# Mutations in an antibody Fv modelled against a helix-hairpin-helix protein

Target, a helix-hairpin-helix protein from Actinomycetes (possibly a single domain): MGTTGLAGPAPSRLTQRTGTDRTELPDRLGKPALRALAQAGISDLDAVAGHSRTELSALHGVGPRAIGILAELLAADGRDFRS

Starting Fv (chains H: and L:, each numbered sequentially; unprefixed residues are the target's): VH: QVQLVQSGAEVKKPGSSVKVSCKASGGSFELYAIIWVRQAPGQGLEWMGRIGLFTGRTNYAQKFQGRVTITADKSTTTAYMELSSLRSEDTAVYYCARPVYRGGAHIFEDWGQGTLVTVSS VL: DIQMTQSPSTLSASVGDRVTITCRASQSIRLLLAWYQQKPGKAPKLLIYKSDILQSGVPSRFSGSGSGTEFTLTISSLQPDDFATYYCQQDLEEPFTFGQGTKLEIK

Folding the sequences together gives this model.
């Protein structure tokens, strides 16, 4: 279940089995941002939406460019970072 | 710089369905979503719905809920809007547009050329 | 849904005039208001977003103001090319609704 062996498996919202699949974060975020997000347990856009902009900006490797891309991806789904 | 090219005009009978395509092409740009807006003759603009191209998530204006389906094909950068159970009041020009998120605002910067759908008996 | 109401519905003016179009929202939309210009047979063109930010390539005679529920679009010196219909749109929450439009007729 967990690939990292970290804290317990909190499955993503499986109620989306039809119409949408779990979506990996896009490569254009860059390797530093993807590594930082993965180390924080953030591997898809649903997990990103569970965090505030401030929390994500504080991760080493997640800079203004990466935050901008995440904001646009969330906005495209009619979503935002957590407040 | 980005071009949104829509399928051609359609004439439909009441009770049928129409599916309009919107293909995005052109230089370097990021395309995260497509929205659909319609405009009946002599009338204003009406937001119909949005598809997020990365996840496929949709949202539709309540007026169209149950009749509209917006889909996309990521491999061809093409979105589709299908409207079913057509009535004469669905006669309109249907636009697709590319929303951009800038400074906290959702702006519709690039628009397709529009597709006239005429519903008549 | 947030309703957007424009006034006037039709506006006649001469070249060189200063014209103002008003848009009201049914609830506060903060600054999240855009203005579009549409000419017959054409798709809408973005003029202003976030109430007062001019889109690149739009002439400086266009300006916007307002916040909360009341917004204005101003054309400081009307040109023949400004004959068009103008729409406001809120972008606070989906559906991103438009005003009903203001047709600007140039004498």
């Amino acid at each position: 279940m967990g690939t990292t062996g970290l804290a317990g498996p909190a499955p993503s919202r499986l109620t989306q089995r039809t119409g949408t699949d779990r979506t990996e974060l896009p490569d254009r975020l860059g390797k530093p941002a993807l590594r930082a997000l993965a180390q924080a347990g953030i591997s898809d856009l649903d997990a990103v939406a569970g965090h505030s902009r401030t929390e994500l900006s504080a991760l080493h490797g997640v800079g203004p460019r990466a935050i901008g891309i995440l904001a646009e991806l969330l906005a495209a789904d009619g979503r935002d970072f957590r407040s | 710089q980005v071009q949104l090219v829509q399928s051609g005009a359609e004439v439909k009978k009441p009770g049928s369905s129409v599916k309009v395509s919107c293909k995005a092409s052109g230089g370097s740009f990021e395309l995260y979503a497509i929205i659909w807006v319609r405009q009946a003759p002599g009338q204003g603009l009406e937001w119909m719905g949005r598809i997020g191209l990365f996840t496929g998530r949709t949202n539709y204006a309540q007026k169209f809920q149950g009749r509209v389906t917006i889909t996309a094909d990521k491999s061809t950068t093409t979105a589709y809007m299908e409207l079913s159970s057509l009535r004469s009041e669905d006669t309109a020009v249907y636009y697709c547009a590319r929303p951009v998120y800038r400074g906290g605002a959702h702006i519709f910067e690039d628009w397709g050329q529009g597709t006239l759908v005429t519903v008549s008996s | 849904d947030i309703q957007m109401t424009q006034s006037p519905s039709t506006l006649s003016a001469s070249v060189g005039d200063r014209v103002t179009i008003t848009c009201r929202a049914s609830q506060s939309i903060r600054l999240l208001l855009a203005w579009y210009q549409q000419k017959p047979g054409k798709a809408p063109k973005l003029l202003i977003y976030k109430s007062d930010i001019l889109q690149s390539g739009v002439p400086s005679r266009f300006s916007g103001s307002g916040s909360g529920t009341e917004f204005t679009l101003t054309i400081s010196s009307l040109q023949p090319d400004d004959f068009a219909t103008y729409y406001c749109q809120q972008d606070l929450e989906e559906p991103f609704t438009f005003g009903q439009g203001t047709k600007l007729e140039i004498k």

All structures and binding effects below were computed rather than measured and, however plausible, remain predictions.

## CDR-H3 and CDR-H2 along the target helix

Step 1 made H:Y101G in CDR-H3, where the tyrosine lay against A71, E72 and A75 of a target helix. The variant was predicted to bind far more weakly than the starting design, which remained the running best. No reliable complex was obtained. Glycine probably left this helical surface uncovered and made the loop more flexible.

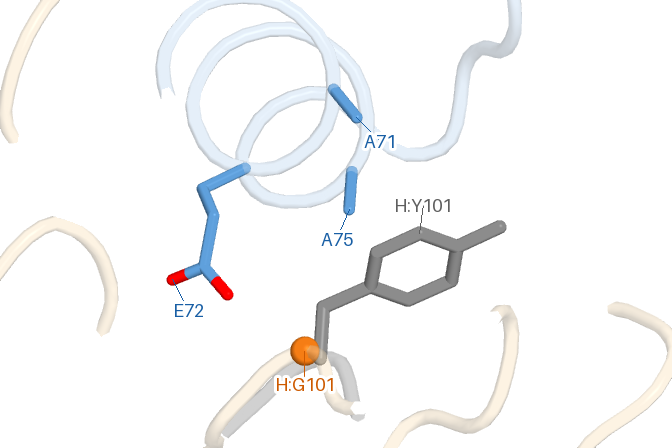
H:Y101G superposed near A71, E72 and A75, with the old side chain gray, the new residue orange and target residues blue. Each close-up shows one of several predicted models, with close polar atoms joined by dashes; a bond that most other predictions lack is treated as absent in the text.

Step 2 combined H:G52A and H:R57F in CDR-H2. The glycine grazed A76 and D77, while the arginine formed salt bridges with D46 and D77 and rested against D77 and the like-charged R79. The pair was expected to reduce affinity sharply, and its placement on the target was uncertain. Crowding at H:52 or the loss of positive charge at H:57 could each have been responsible.

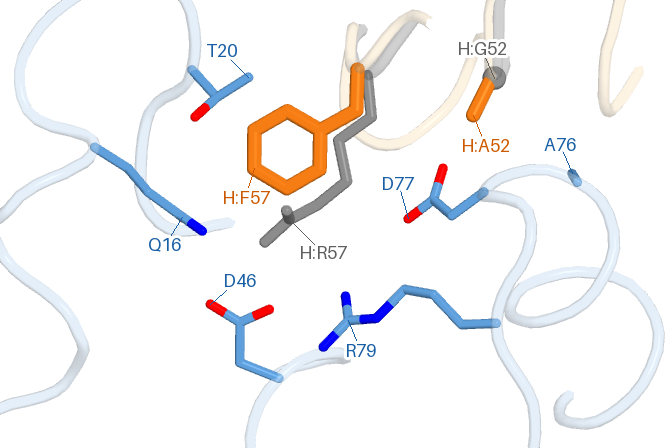
H:G52A and H:R57F superposed near D46, A76, D77 and R79.

In step 3, H:T55I replaced a threonine that touched D77 and hydrogen-bonded to it. Much weaker binding was predicted, with no dependable binding geometry. Isoleucine keeps the β-branch but is larger and lacks the hydroxyl, so it probably put a hydrocarbon where the aspartate needed a polar partner.

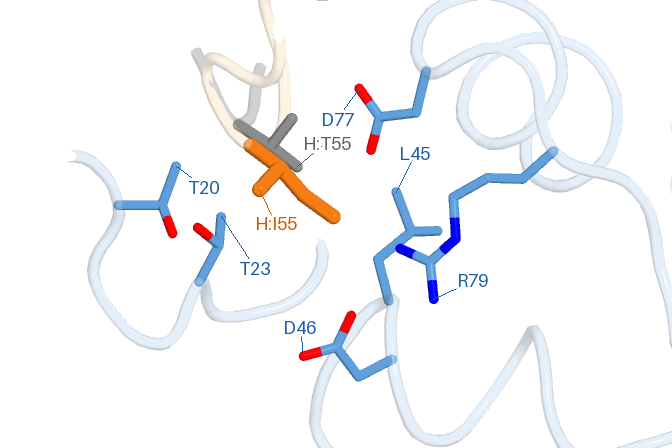
H:T55I superposed near T23, L45 and D77.

Step 4 tested H:R50N. This arginine contacted A76 and D77 and donated hydrogen bonds to their backbone. The mutation was expected to reduce affinity greatly, and the complex could not be modelled with confidence. Carbonyls at the C-terminal end of a helix suit a long, positively charged donor, and asparagine was probably too short to reach them.

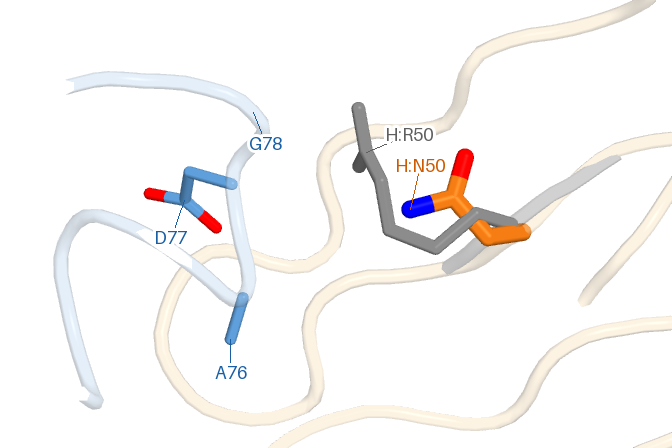
H:R50N superposed near A76, D77 and G78.

Step 5 introduced H:P99M in CDR-H3, at a proline with no consistent target contact. This variant was predicted to bind more tightly and became the running best. The methionine only brushed A75 and A76, but the Fv shifted: H:L31 gained contact with R28 and L73, while H:Y32 withdrew from E72 and L73. The benefit may have come more from this reseating than from the methionine's own contacts.

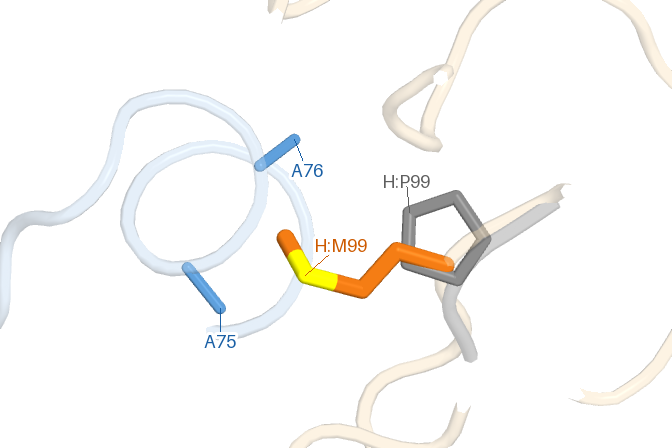
H:P99M superposed near A75 and A76.

## CDR-H2 at the end of the helix

Step 6 applied H:R57P to the H:P99M design, in which the arginine paired with D46 and lay against D77 and R79. A large loss of affinity was predicted, and no credible complex emerged. Proline removed a long cationic side chain from an acidic neighbourhood and may also have distorted the CDR-H2 backbone.

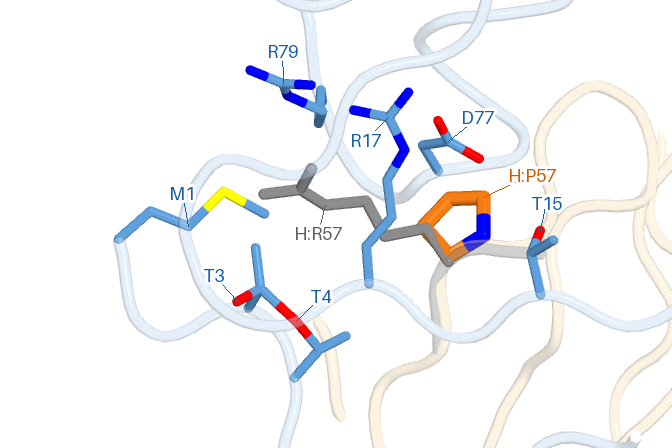
H:R57P superposed near R17, D77 and R79.

Step 7 paired H:G52L with H:F54V. The glycine lightly touched A76 and D77, and the phenylalanine sat against the T23–P26 loop and L73. The double mutant was predicted to bind far more weakly, and its position on the target was unresolved. Leucine may have collided with the helix, and valine may have covered too little of the loop; their effects could not be separated.

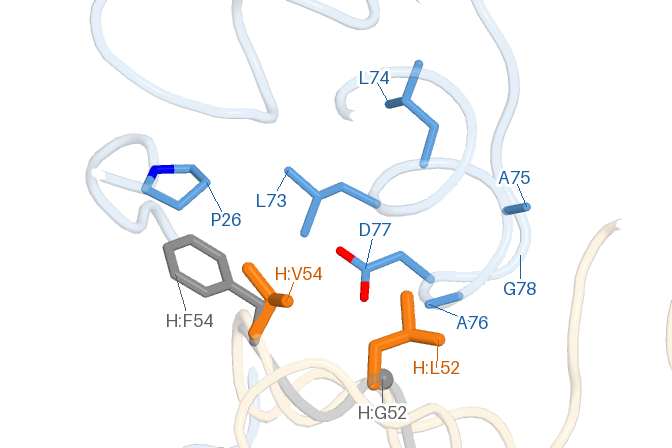
H:G52L and H:F54V superposed near P26, L73, A76 and D77.

In step 8, H:G52S alone altered the glycine skimming A76 and D77. It was expected to reduce affinity substantially. The serine pressed against both residues and the Fv moved, bringing H:H106 onto A75 and taking H:R57 off R79. Even a small side chain apparently interfered with the close approach of CDR-H2, so added contact did not mean a better fit.

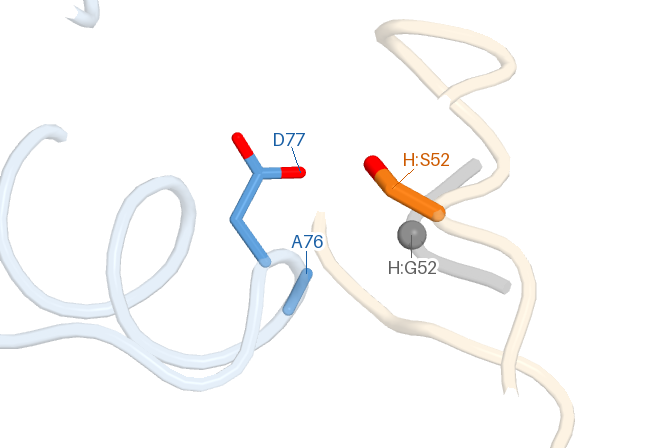
H:G52S beside A76 and D77.

Step 9 made H:R50Q, at the arginine that bonded to the backbone of A76 and D77 and touched D77. Weaker binding was predicted, and the mutation was not kept. Glutamine retained the bond to A76, while in a shifted complex H:R57 took over the bond to the D77 backbone. The loss was milder than with asparagine, suggesting that a longer neutral donor could partly stand in for arginine.

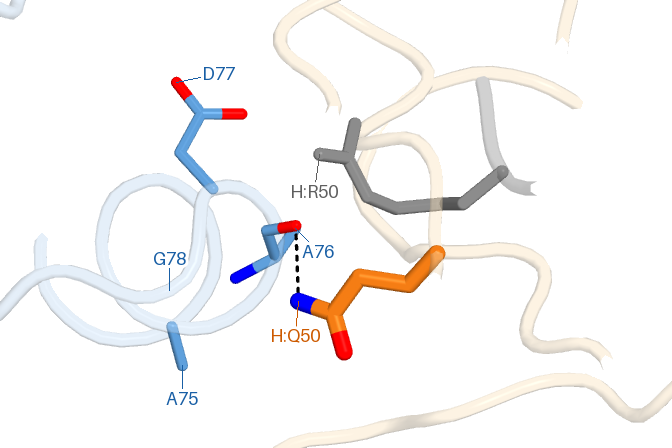
H:R50Q beside A75, A76, D77 and G78.

## CDR-H1, CDR-H2 and the light chain

Step 10 combined H:Y32S in CDR-H1 with L:S51A in CDR-L2. By then the tyrosine only grazed A76, and the light-chain serine had no persistent target contact. Together they were expected to enhance affinity, and both entered the running best. The Fv shifted, but H:S32 still just skimmed A76 and L:A51 stayed clear of the target. The contacts did not explain the gain, and neither mutation could be credited alone.

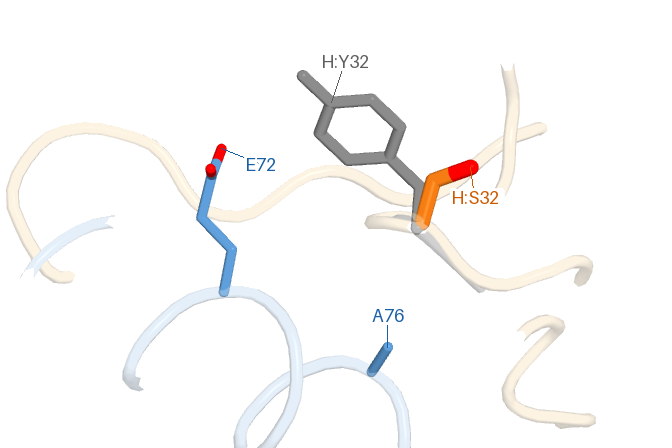
H:Y32S near E72 and A76.

In step 11, H:F54P replaced the ring lying against E24, L25, P26 and L73. The variant was predicted to bind much more weakly. In an altered arrangement, the proline touched L73 and A76 and formed a backbone hydrogen bond with T23, but no longer covered E24–P26. The new bond apparently could not make up for a broad nonpolar face spanning loop and helix.

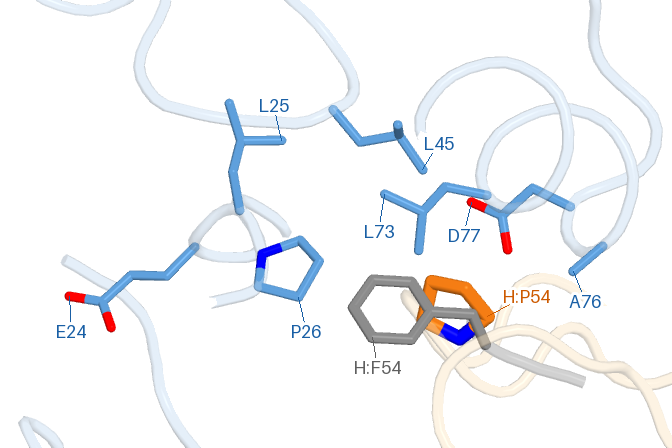
H:F54P beside E24, L25, P26, L73 and A76.

Step 12 reversed a charge with H:R57D. In the running best, the arginine formed salt bridges with D46 and D77 and lay close to R79. Predicted affinity fell steeply, and no trustworthy complex was found. Although aspartate might have paired with R79, repulsion from D46 and D77 and its shorter reach probably counted for more.

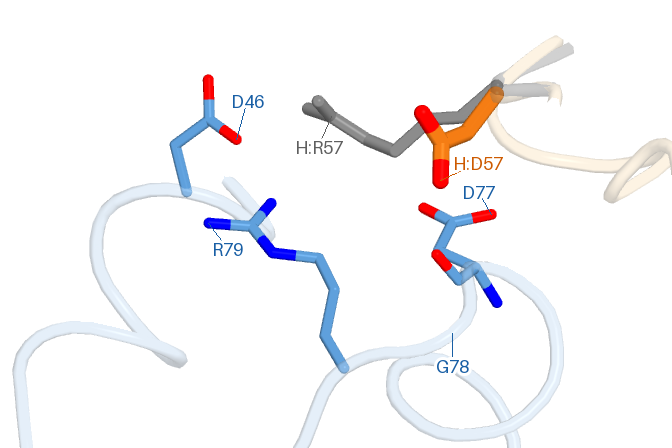
H:R57D superposed near D46, D77, G78 and R79.

Step 13 shortened a CDR-L3 side chain with L:E94D, where the glutamate had only brushed G78. Tighter binding was predicted, making this the running best. The aspartate had no steady target contact, but the Fv shifted: H:E30 regained the salt bridge to R28 seen in the starting design, and H:R50 exchanged its backbone bond to D77 for one to A75. The effect was probably indirect, through the seating of the heavy chain.

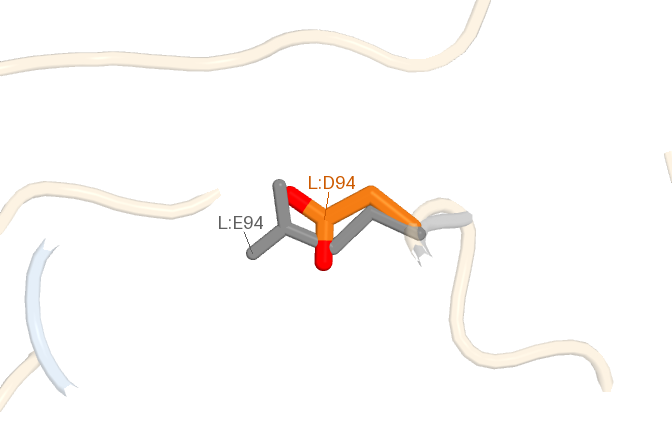
L:E94D superposed, with no target residue close enough to be drawn.

## Aromatic and polar contacts of the heavy chain

Step 14 joined H:L53I with H:R57S. The leucine made no regular target contact, and the arginine now rested on D77 and R79 without salt bridges. The pair was expected to reduce affinity considerably. H:I53 remained off the target and H:S57 touched only D77; as the Fv moved, H:R50 lost its bond to A75 and H:T55 lost contact with L45. The arginine's length or charge may have mattered even without a salt bridge, though H:L53I could have contributed.

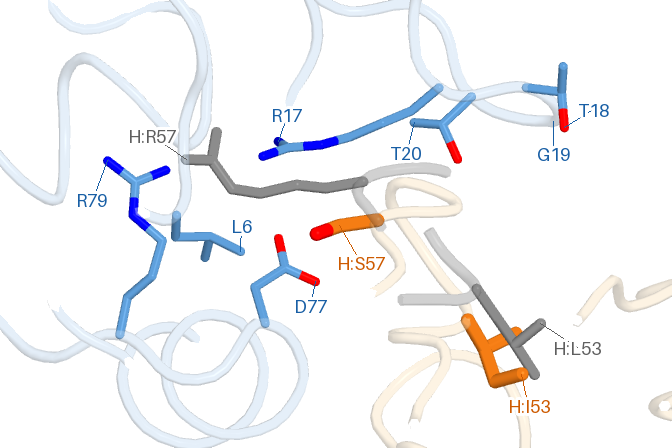
H:L53I and H:R57S near R17, D77 and R79.

Step 15 tested H:L53H with H:F54W, changing the non-contacting leucine and the phenylalanine that covered T23–P26 and L73. This variant was predicted to bind more weakly and was set aside. The histidine stayed away from the target. In a shifted complex, tryptophan kept E24–P26 and L73, traded T23 for R22 and hydrogen-bonded to the E24 backbone. The contacts gave no clear reason for the loss, which could have reflected the larger ring or an effect of histidine on the loop.

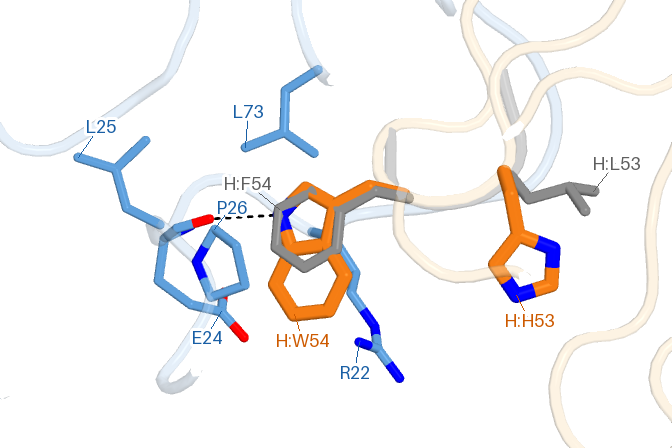
H:L53H and H:F54W superposed near R22, E24, L25, P26 and L73.

In step 16, H:Y101L replaced the tyrosine lying on A71, E72 and A75. A large reduction in affinity was expected. Leucine touched the same residues, although the H:E30 salt bridge to R28 disappeared. Taken with the glycine variant, this suggested that the helix favored tyrosine's broad, flat ring, or perhaps its hydroxyl, over nonpolar contact alone.

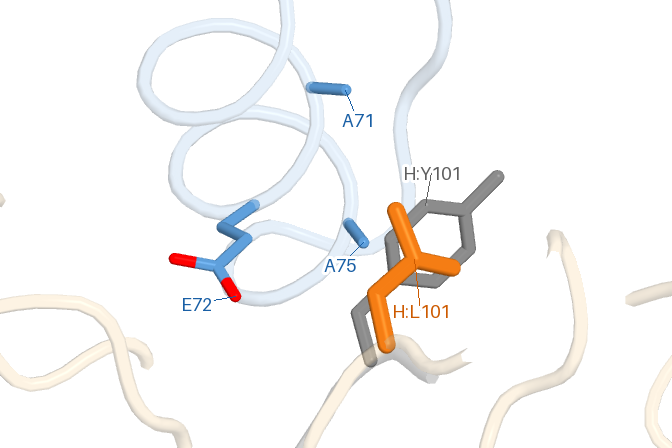
H:Y101L beside A71, E72 and A75.

Step 17 combined H:F54T and H:T55I. The phenylalanine spanned T23–P26 and L73, while the threonine touched T23, L45 and D77 and hydrogen-bonded to D77. Far weaker binding was predicted, with no convincing placement of the Fv. H:T55I had already been unfavorable alone, so the further cost of losing the ring was unknown.

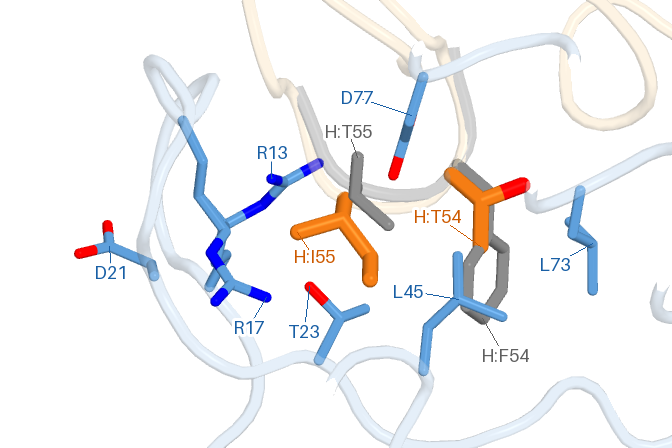
H:F54T and H:T55I superposed near T23, L45, L73 and D77.

Step 18 paired H:R50Y with H:T55Q. The arginine bonded to the backbone of A75 and A76, and the threonine sat among T23, L45 and D77, bonded to the aspartate. These mutations were expected to reduce affinity severely, and the modelled complex was unreliable. Both new side chains can donate hydrogen bonds, but tyrosine lacks arginine's charge and flexibility, and glutamine may have been too long for the threonine's site. Either could have caused the loss.

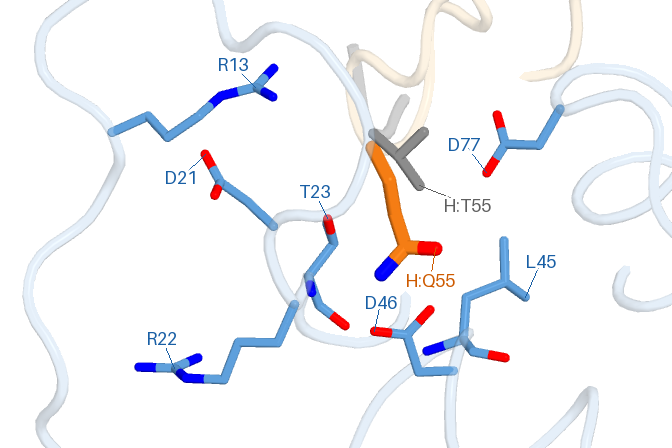
H:T55Q superposed near T23, L45, D46 and D77.

## The interface as a whole

The best design overall came from step 13 and carried H:Y32S, H:P99M, L:S51A and L:E94D. It was predicted to bind far more tightly than the starting Fv, with a confidently modelled interface.

Final sequence: VH: QVQLVQSGAEVKKPGSSVKVSCKASGGSFELSAIIWVRQAPGQGLEWMGRIGLFTGRTNYAQKFQGRVTITADKSTTTAYMELSSLRSEDTAVYYCARMVYRGGAHIFEDWGQGTLVTVSS VL: DIQMTQSPSTLSASVGDRVTITCRASQSIRLLLAWYQQKPGKAPKLLIYKADILQSGVPSRFSGSGSGTEFTLTISSLQPDDFATYYCQQDLEDPFTFGQGTKLEIK

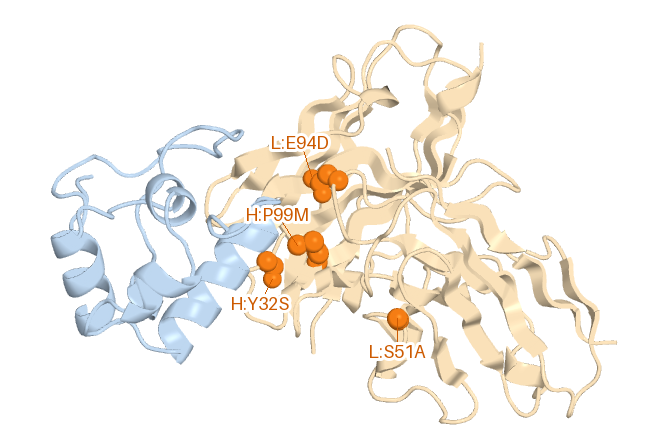
The whole final complex, with the target pale blue, the binder pale orange and side chains that differ from the start shown as orange spheres.

The predictions favored a heavy-chain interface built around the target's I69–D77 helical segment and T23–P26 loop. Aromatic rings suited two positions: H:F54 between the loop and L73, and H:Y101 across A71, E72 and A75. At the helix end, the preferred residues were a long cationic donor, H:R50, for the A75 and A76 backbone; a small hydroxyl-bearing side chain, H:T55, for D77; and H:R57 alongside D77 despite the nearby R79. Glycine at H:52 appeared to permit close approach. H:E30 paired with R28, H:L31 covered R28, I69, E72 and L73, and H:A33 met A76, although these binder positions were never mutated.

The predictions argued against adding a side chain at H:52, shrinking either ring, replacing H:R50 with a neutral residue, removing the H:T55 hydroxyl, or placing an acid or proline at H:57. They favored keeping that core intact and varying positions with little direct contact, where methionine at H:99, aspartate at L:94 and the combination of serine at H:32 with alanine at L:51 seemed to let the Fv settle better against the target.